# Tuning a minibinder against an acyl-CoA thioesterase

How does a small protein grip a surface that is both greasy and charged? This site mixes aromatic and aliphatic side chains with arginines, lysine and acids, spread over strands, helices and loops. A binder must cover the nonpolar parts without stranding the polar ones.

The target is an acyl-CoA thioesterase from Peptococcus simiae, possibly a single domain of it.

Target sequence: MSIHQNLSSKAYLYQVQPENLNPNHTMHGGHMVTYMDDTAGTCCYDWVLTYGDYGEGFQIFTAAIHDIRYFKAPQPGDLLRFTASIIRTGRSAMDTIIYCEIIPETDPPQLAAIGFMTYVCLLTDGSKAQVPPLSPRGTAGEALARLAEKINDHSKGLYAQSLPES

Starting 81-residue binder: VVKLTELVDLDGLGITATVEVEYDPDDDEVDVDVDNDDIEGYVVNWTYEDDDLTVVILFMIEDEDGEDEYDLTYLTLELDN

Predicted starting complex, target first:
Amino acid sequence: MSIHQNLSSKAYLYQVQPENLNPNHTMHGGHMVTYMDDTAGTCCYDWVLTYGDYGEGFQIFTAAIHDIRYFKAPQPGDLLRFTASIIRTGRSAMDTIIYCEIIPETDPPQLAAIGFMTYVCLLTDGSKAQVPPLSPRGTAGEALARLAEKINDHSKGLYAQSLPES
Amino acid sequence: VVKLTELVDLDGLGITATVEVEYDPDDDEVDVDVDNDDIEGYVVNWTYEDDDLTVVILFMIEDEDGEDEYDLTYLTLELDN
Repeated sequence: MSIHQNLSSKAYLYQVQPENLNPNHTMHGGHMVTYMDDTAGTCCYDWVLTYGDYGEGFQIFTAAIHDIRYFKAPQPGDLLRFTASIIRTGRSAMDTIIYCEIIPETDPPQLAAIGFMTYVCLLTDGSKAQVPPLSPRGTAGEALARLAEKINDHSKGLYAQSLPES
Repeated sequence: VVKLTELVDLDGLGITATVEVEYDPDDDEVDVDVDNDDIEGYVVNWTYEDDDLTVVILFMIEDEDGEDEYDLTYLTLELDN
């Protein structure tokens, strides 16, 4: 039984705090990656917890951060929305799209960053666990899954998962 | 099936593009087409509430190897009933 992709989406609201600021008084890119990773990882954890058969007998680990693009540096006090969705599943792996938006008071949201990240599900004994299979949401979801494969194949072509995680 | 055309500012790509959105409420299917051969649109999600269709679209330049550029935008489309 496959589960529809749209059921995977999770979002967090976060207001930029003084602890997030770099010396030029904008949000530190490493903090953005941390919150993006937390959001996508929680998305994957909830997917396995809700639709899997393991109870809490599993863990989610970041397997790869394939690409992160920054478009705007959030300012002190900006309201951010981090949104993650699973866009493709393998046997134990979950490919996610994760993005951060600045939510202005009166204007449309502005894209601050986007990332593509892969997570793996392990049982508590360290063996790989089968994740609930994702059903792409129509033709649009199938195109997004192919994008995830393209990004994953490009990343593997450069390095065999040699890049550090944040 | 409802077809709508929108002019969208893609600030992350530095352009404005014409985007065609097609929604089939019977099948709950959204398709997007960008009137620019260099740009591909991927529908990340959509919701339909109170006669409003909200579509989250990732736009990507697919020209050249491996140097993709992105923008994400929201289109909220009011559907006639």

All structures and binding changes here are computed, and none has been checked by experiment. Each mutant is built on and compared with the working design, the best so far. Mutations are always in the binder.

## V56→T

The binder's strand residue V56 only grazes target Y99. Is threonine likely to make the binder stickier?

Result: No, likely less sticky. T56 still grazes Y99, while binder N45 and W46 lose hydrogen bonds to target R137. The local contacts do not explain this, and the mutation is dropped.

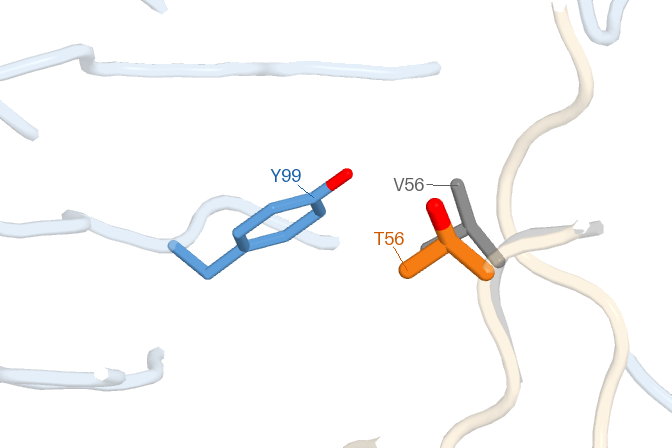
V56→T beside target Y99, with the old side chain gray, the new one orange and target residues blue. Throughout, dashed lines are the polar contacts of just the one model drawn; only those that persist from model to model count as bonds in the text.

## G12→N and Y74→H

Binder G12, in a loop, has no lasting target contact, while strand residue Y74 lies against target E101 and hydrogen-bonds to it. Does this pair impair binding?

Result: No, it improves predicted binding. N12 rests on target F71 and hydrogen-bonds to target K72, and H74 keeps the E101 bond. The loop's new foothold may be the cause, though the effects are not separated. Both mutations enter the working design.

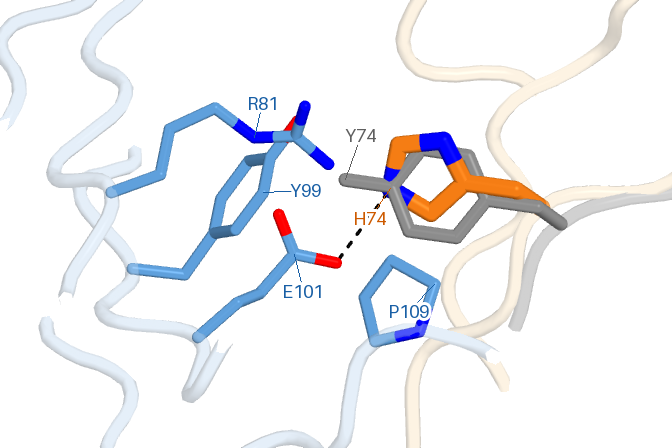
Y74→H with target R81, Y99, E101 and P109.

## N45→K

Binder N45 hydrogen-bonds from its strand to target R137. Does binding go down with lysine here?

Result: Yes, it is predicted to go down. K45 loses that bond, merely brushes target Y99, and the binder shifts position. Lysine cannot accept a hydrogen bond from arginine and probably repels it. N45 stays.

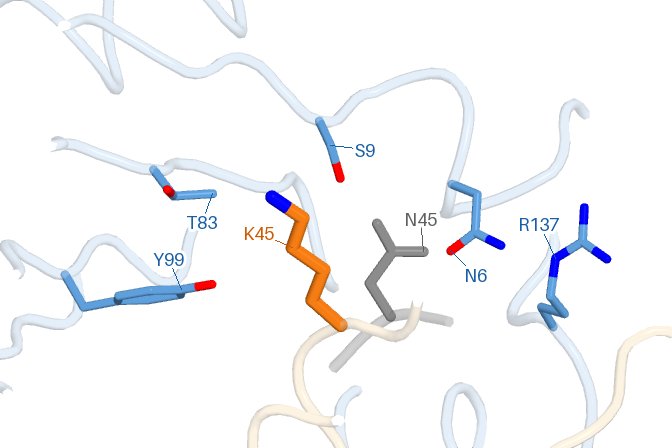
N45→K with target N6, S9, Y99 and R137.

## V56→N

Binder V56 still just skims target Y99. Does asparagine enhance binding?

Result: No, it reduces modelled binding. N56 skims Y99 too, and binder D31 gains a hydrogen bond to the backbone of target A140. Neither accounts for the decline, and valine remains.

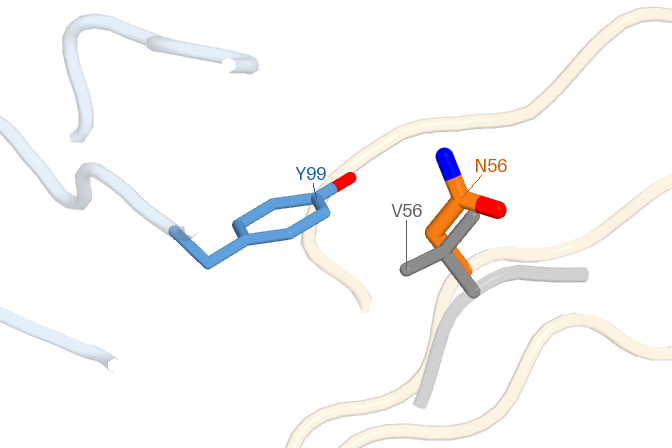
V56→N beside target Y99.

## E29→D and E62→Y

On the binder's strands, E29 lies against target G138 and E62 forms a salt bridge with target K150. Is there any binding penalty from these mutations?

Result: Yes, a large predicted penalty. The mutant cannot be placed reliably on the target. Shortening one acid or removing the other could be responsible, and neither change is kept.

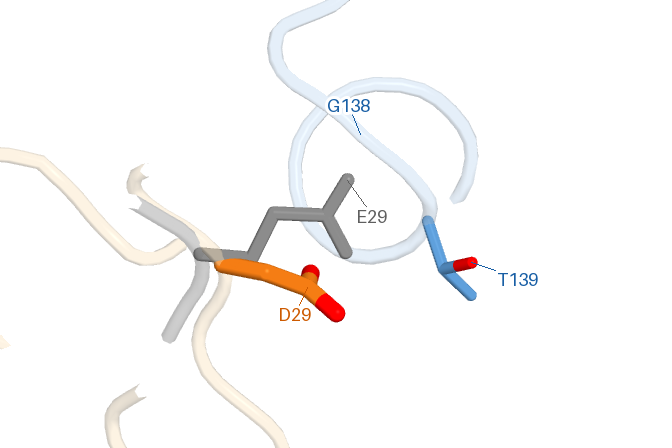
E29→D, overlaid on the earlier design's pose, with target G138 and T139.

## E69→V

Binder E69 sits on an edge of the contact area, in a strand, with no steady partner. Is valine likely to make the binder stickier?

Result: Yes, likely stickier. V69 packs against target F71, whose ring probably suits a nonpolar neighbor better than an acid. Elsewhere, binder E29 gains hydrogen bonds to target T139 and binder W46 meets target A140, although the E62 salt bridge disappears. V69 joins the working design.

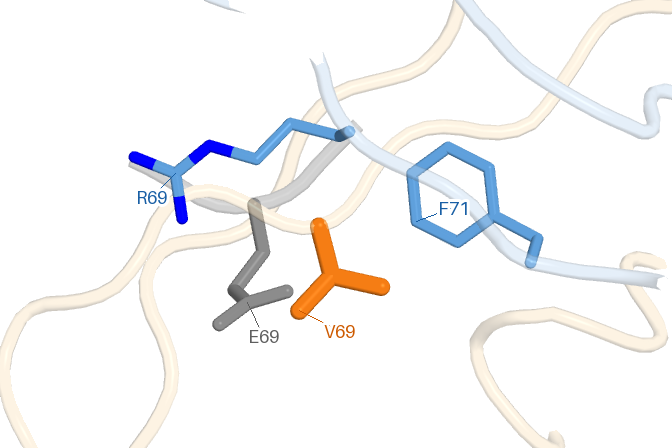
E69→V with target R69 and F71.

## E29→N and D68→Y

Binder E29 now touches target G138 and hydrogen-bonds to T139, while binder D68 barely reaches target R69. Does this mutant impair binding?

Result: No, predicted binding is left about intact. N29 preserves those contacts and adds a bond to the target's A140 backbone, while Y68 makes only glancing contacts. Hydrogen bonding may matter more than charge at position 29. Neither mutation is adopted.

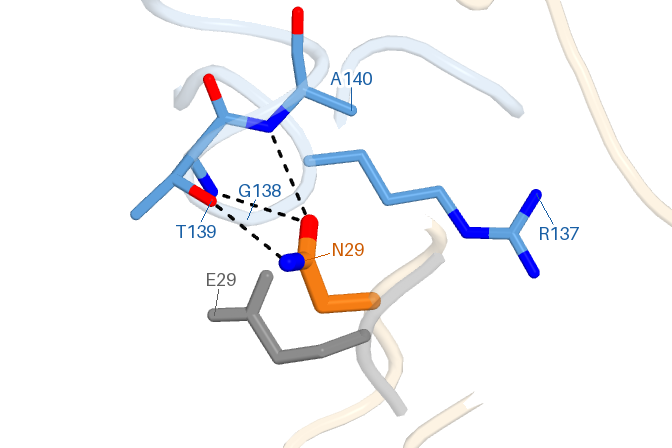
E29→N with target R137, G138, T139 and A140.

## V56→S

Binder V56 remains in faint contact with target Y99. Does binding go down with serine?

Result: No, it is expected to stay about level. S56 has no persistent target contact. Polarity alone therefore cannot explain the threonine and asparagine results, although those came from earlier working designs. V56 is retained.

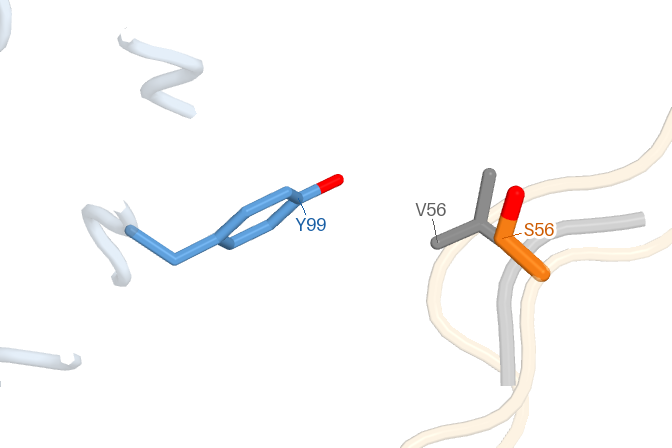
V56→S beside target Y99.

## E67→H and V69→E

Binder E67 forms a salt bridge with target R69, and binder V69 covers target F71. Does this mutant enhance binding?

Result: No, it reduces predicted binding. Both contacts vanish, and the new side chains only brush target R69. This fits the earlier preference for valine, though the broken salt bridge may contribute. The working design stands.

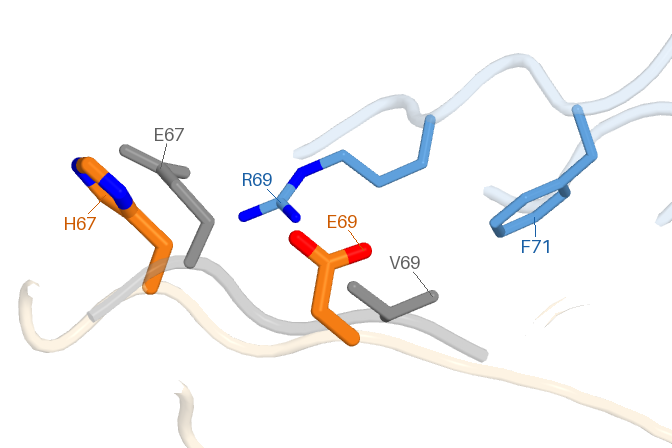
V69→E and E67→H with target R69 and F71.

## E29→K and L58→Y

Binder E29 holds target G138 and T139, and strand residue L58 packs against target I114. Do these mutations carry a binding penalty?

Result: Yes, a large one in the model. K29 finds no stable partner, while Y58 spreads over target I97, I114, F116 and L147. Binder N12, W46 and V69 each lose a contact. Lost hydrogen bonds or crowding by the ring could be at fault, so touching more residues is no guarantee. Both are discarded.

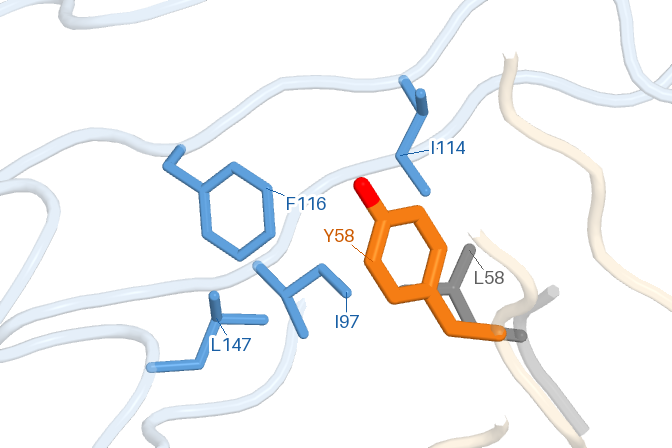
L58→Y with target I97, I114, F116 and L147.

## T5→E and D68→P

Binder T5, on the first strand, has no regular target contact, and D68 grazes target R69. Is this pair likely to make the binder stickier?

Result: No, likely about unchanged. E5 gains no partner, and P68 settles against target R69. Both positions seem peripheral, and neither mutation is carried forward.

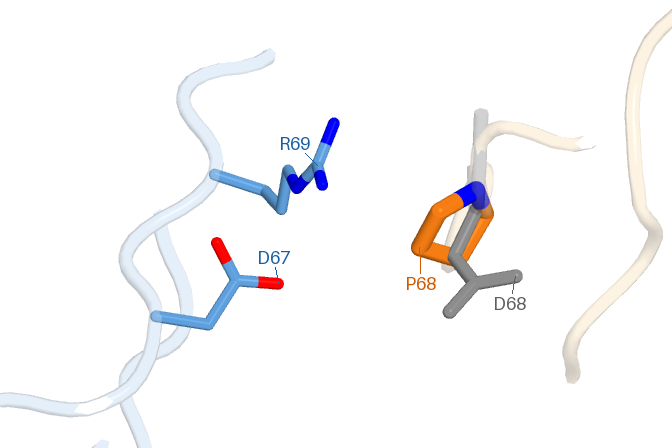
D68→P with target D67 and R69.

## V44→I

The binder's strand residue V44 lightly touches target Q5, I97, Y99 and L144. Does isoleucine impair binding?

Result: No, computed binding is essentially intact. I44 packs against I97 and Y99, so the extra carbon appears to fit without adding a clear benefit. Valine stays.

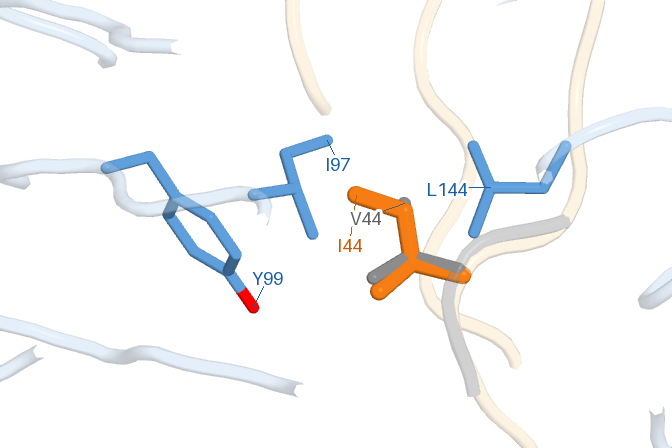
V44→I with target I97, Y99 and L144.

## N12→D

Binder N12 rests on target F71 and hydrogen-bonds to target K72 and the L111 backbone. Does binding go down with aspartate?

Result: Yes, it is predicted to fall sharply. D12 forms a salt bridge with K72 but loses F71 and L111, and binder E29 loses its bonds to target T139. Asparagine's amide can donate a hydrogen bond to a backbone carbonyl, which a carboxylate cannot, and that may outweigh the charge pairing. N12 is kept.

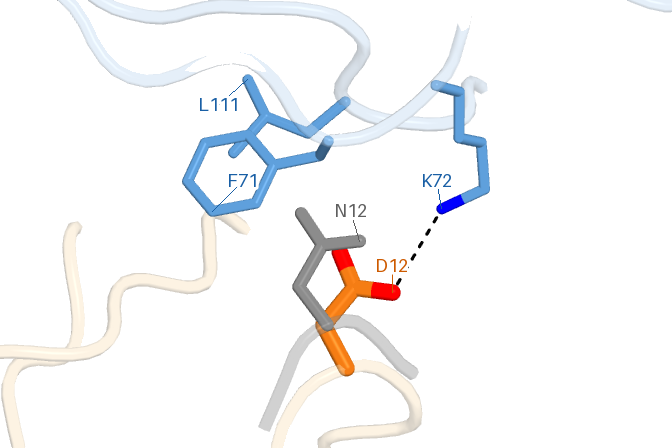
N12→D with target F71, K72 and L111.

## W46→N

Binder W46, in a strand, packs against target R137 and A140, and its backbone hydrogen-bonds to R137. Does asparagine enhance binding?

Result: No, it reduces expected binding. N46 only skims target N6 and R137, and binder N45 loses its R137 bond too. The broad tryptophan ring probably steadies this arginine, and it remains in place.

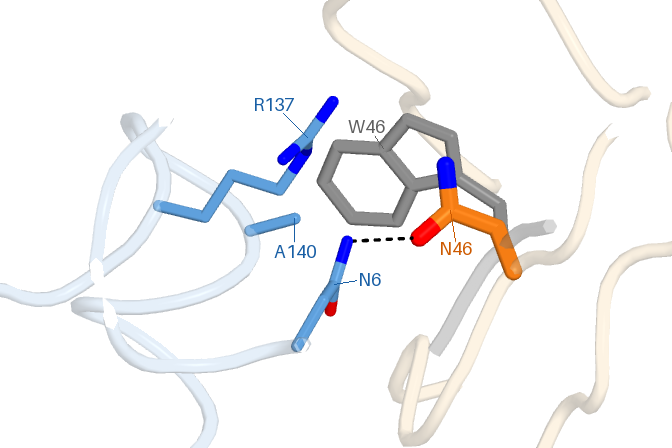
W46→N with target N6, R137 and A140.

## D28→Q and L72→I

On the binder's strands, D28 forms a salt bridge with target R137, and L72 contacts target Y99 and L111. Is there a binding penalty from this pair?

Result: Yes, a heavy predicted penalty. Q28 trades the salt bridge for packing and a backbone hydrogen bond, while I72 keeps leucine's partners. Binder E29 and N45 lose hydrogen bonds. The missing charge is a plausible cause, but isoleucine's shape cannot be excluded. Neither is kept.

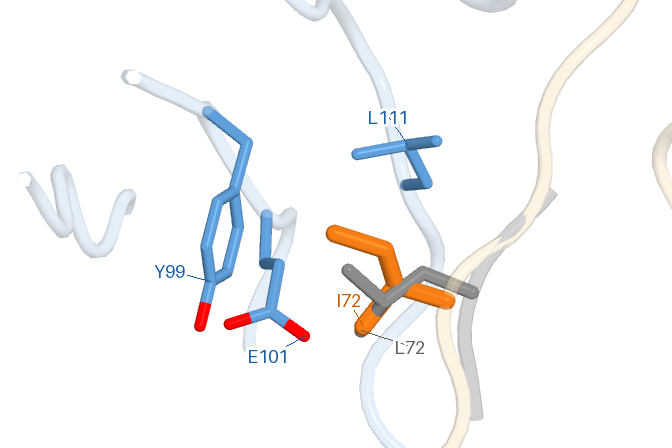
L72→I with target Y99, E101 and L111.

## V43→T

The binder's strand residue V43 packs against A140 on a target helix. Is threonine likely to make the binder stickier?

Result: No, likely far less sticky. No dependable bound arrangement emerges. Threonine resembles valine in shape, so the cost may come from placing a hydroxyl against a nonpolar surface. V43 stays.

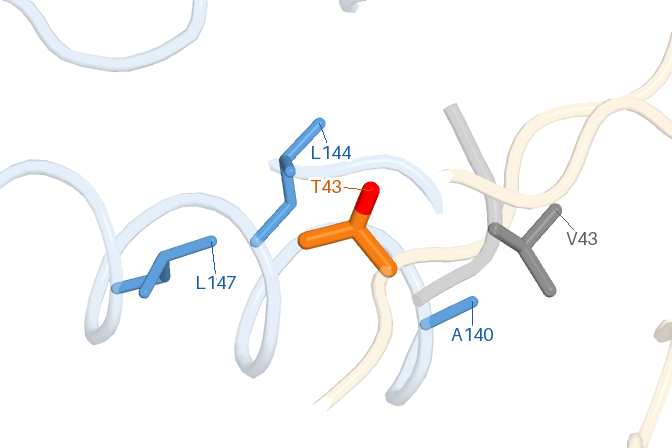
V43→T, overlaid on the earlier design's pose, with target A140, L144 and L147.

## The final design

The best design carries G12→N, E69→V and Y74→H. It is predicted to bind far better than the starting binder, with a confidently modelled interface.

Final sequence: VVKLTELVDLDNLGITATVEVEYDPDDDEVDVDVDNDDIEGYVVNWTYEDDDLTVVILFMIEDEDGEDVYDLTHLTLELDN

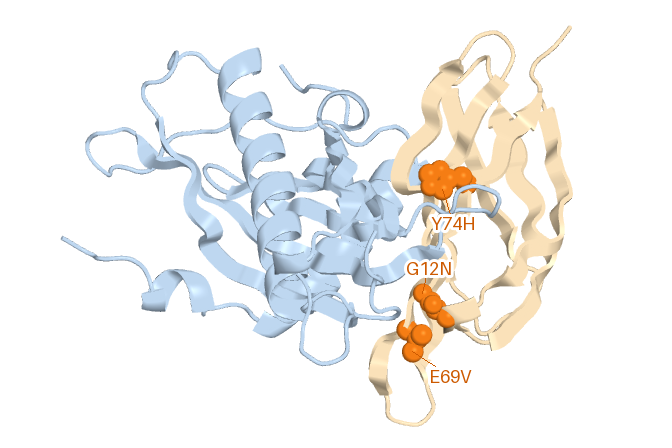
The final complex, with the target pale blue, the binder pale orange and side chains that differ from the start as orange spheres.

## What this target wants

The predictions favor nonpolar cover for the target's greasy patches. Binder V43 sits on target A140 and V69 on F71, both supported by single mutations. Binder Y42 covers target A143, L144 and L147, while L58, Y70 and L72 share the strand face around target Y99, L111, I114 and F116, though their individual importance is not isolated.

Around target R137, the models favor an acid at binder position 28, a neutral hydrogen-bond acceptor at 45 and tryptophan at 46, with position 29 able to hydrogen-bond to target T139. Near target F71 and K72, they favor asparagine at binder position 12. Binder D11, E67 and H74 supply polar partners for target K72, R69 and E101, respectively.

The predictions argue against a hydroxyl at binder position 43, lysine at 45, a small polar replacement at 46, and acids at 12 or 69. Extra packing at 44 or 68 brings no clear predicted gain, and a new salt bridge may not repay the contacts it displaces.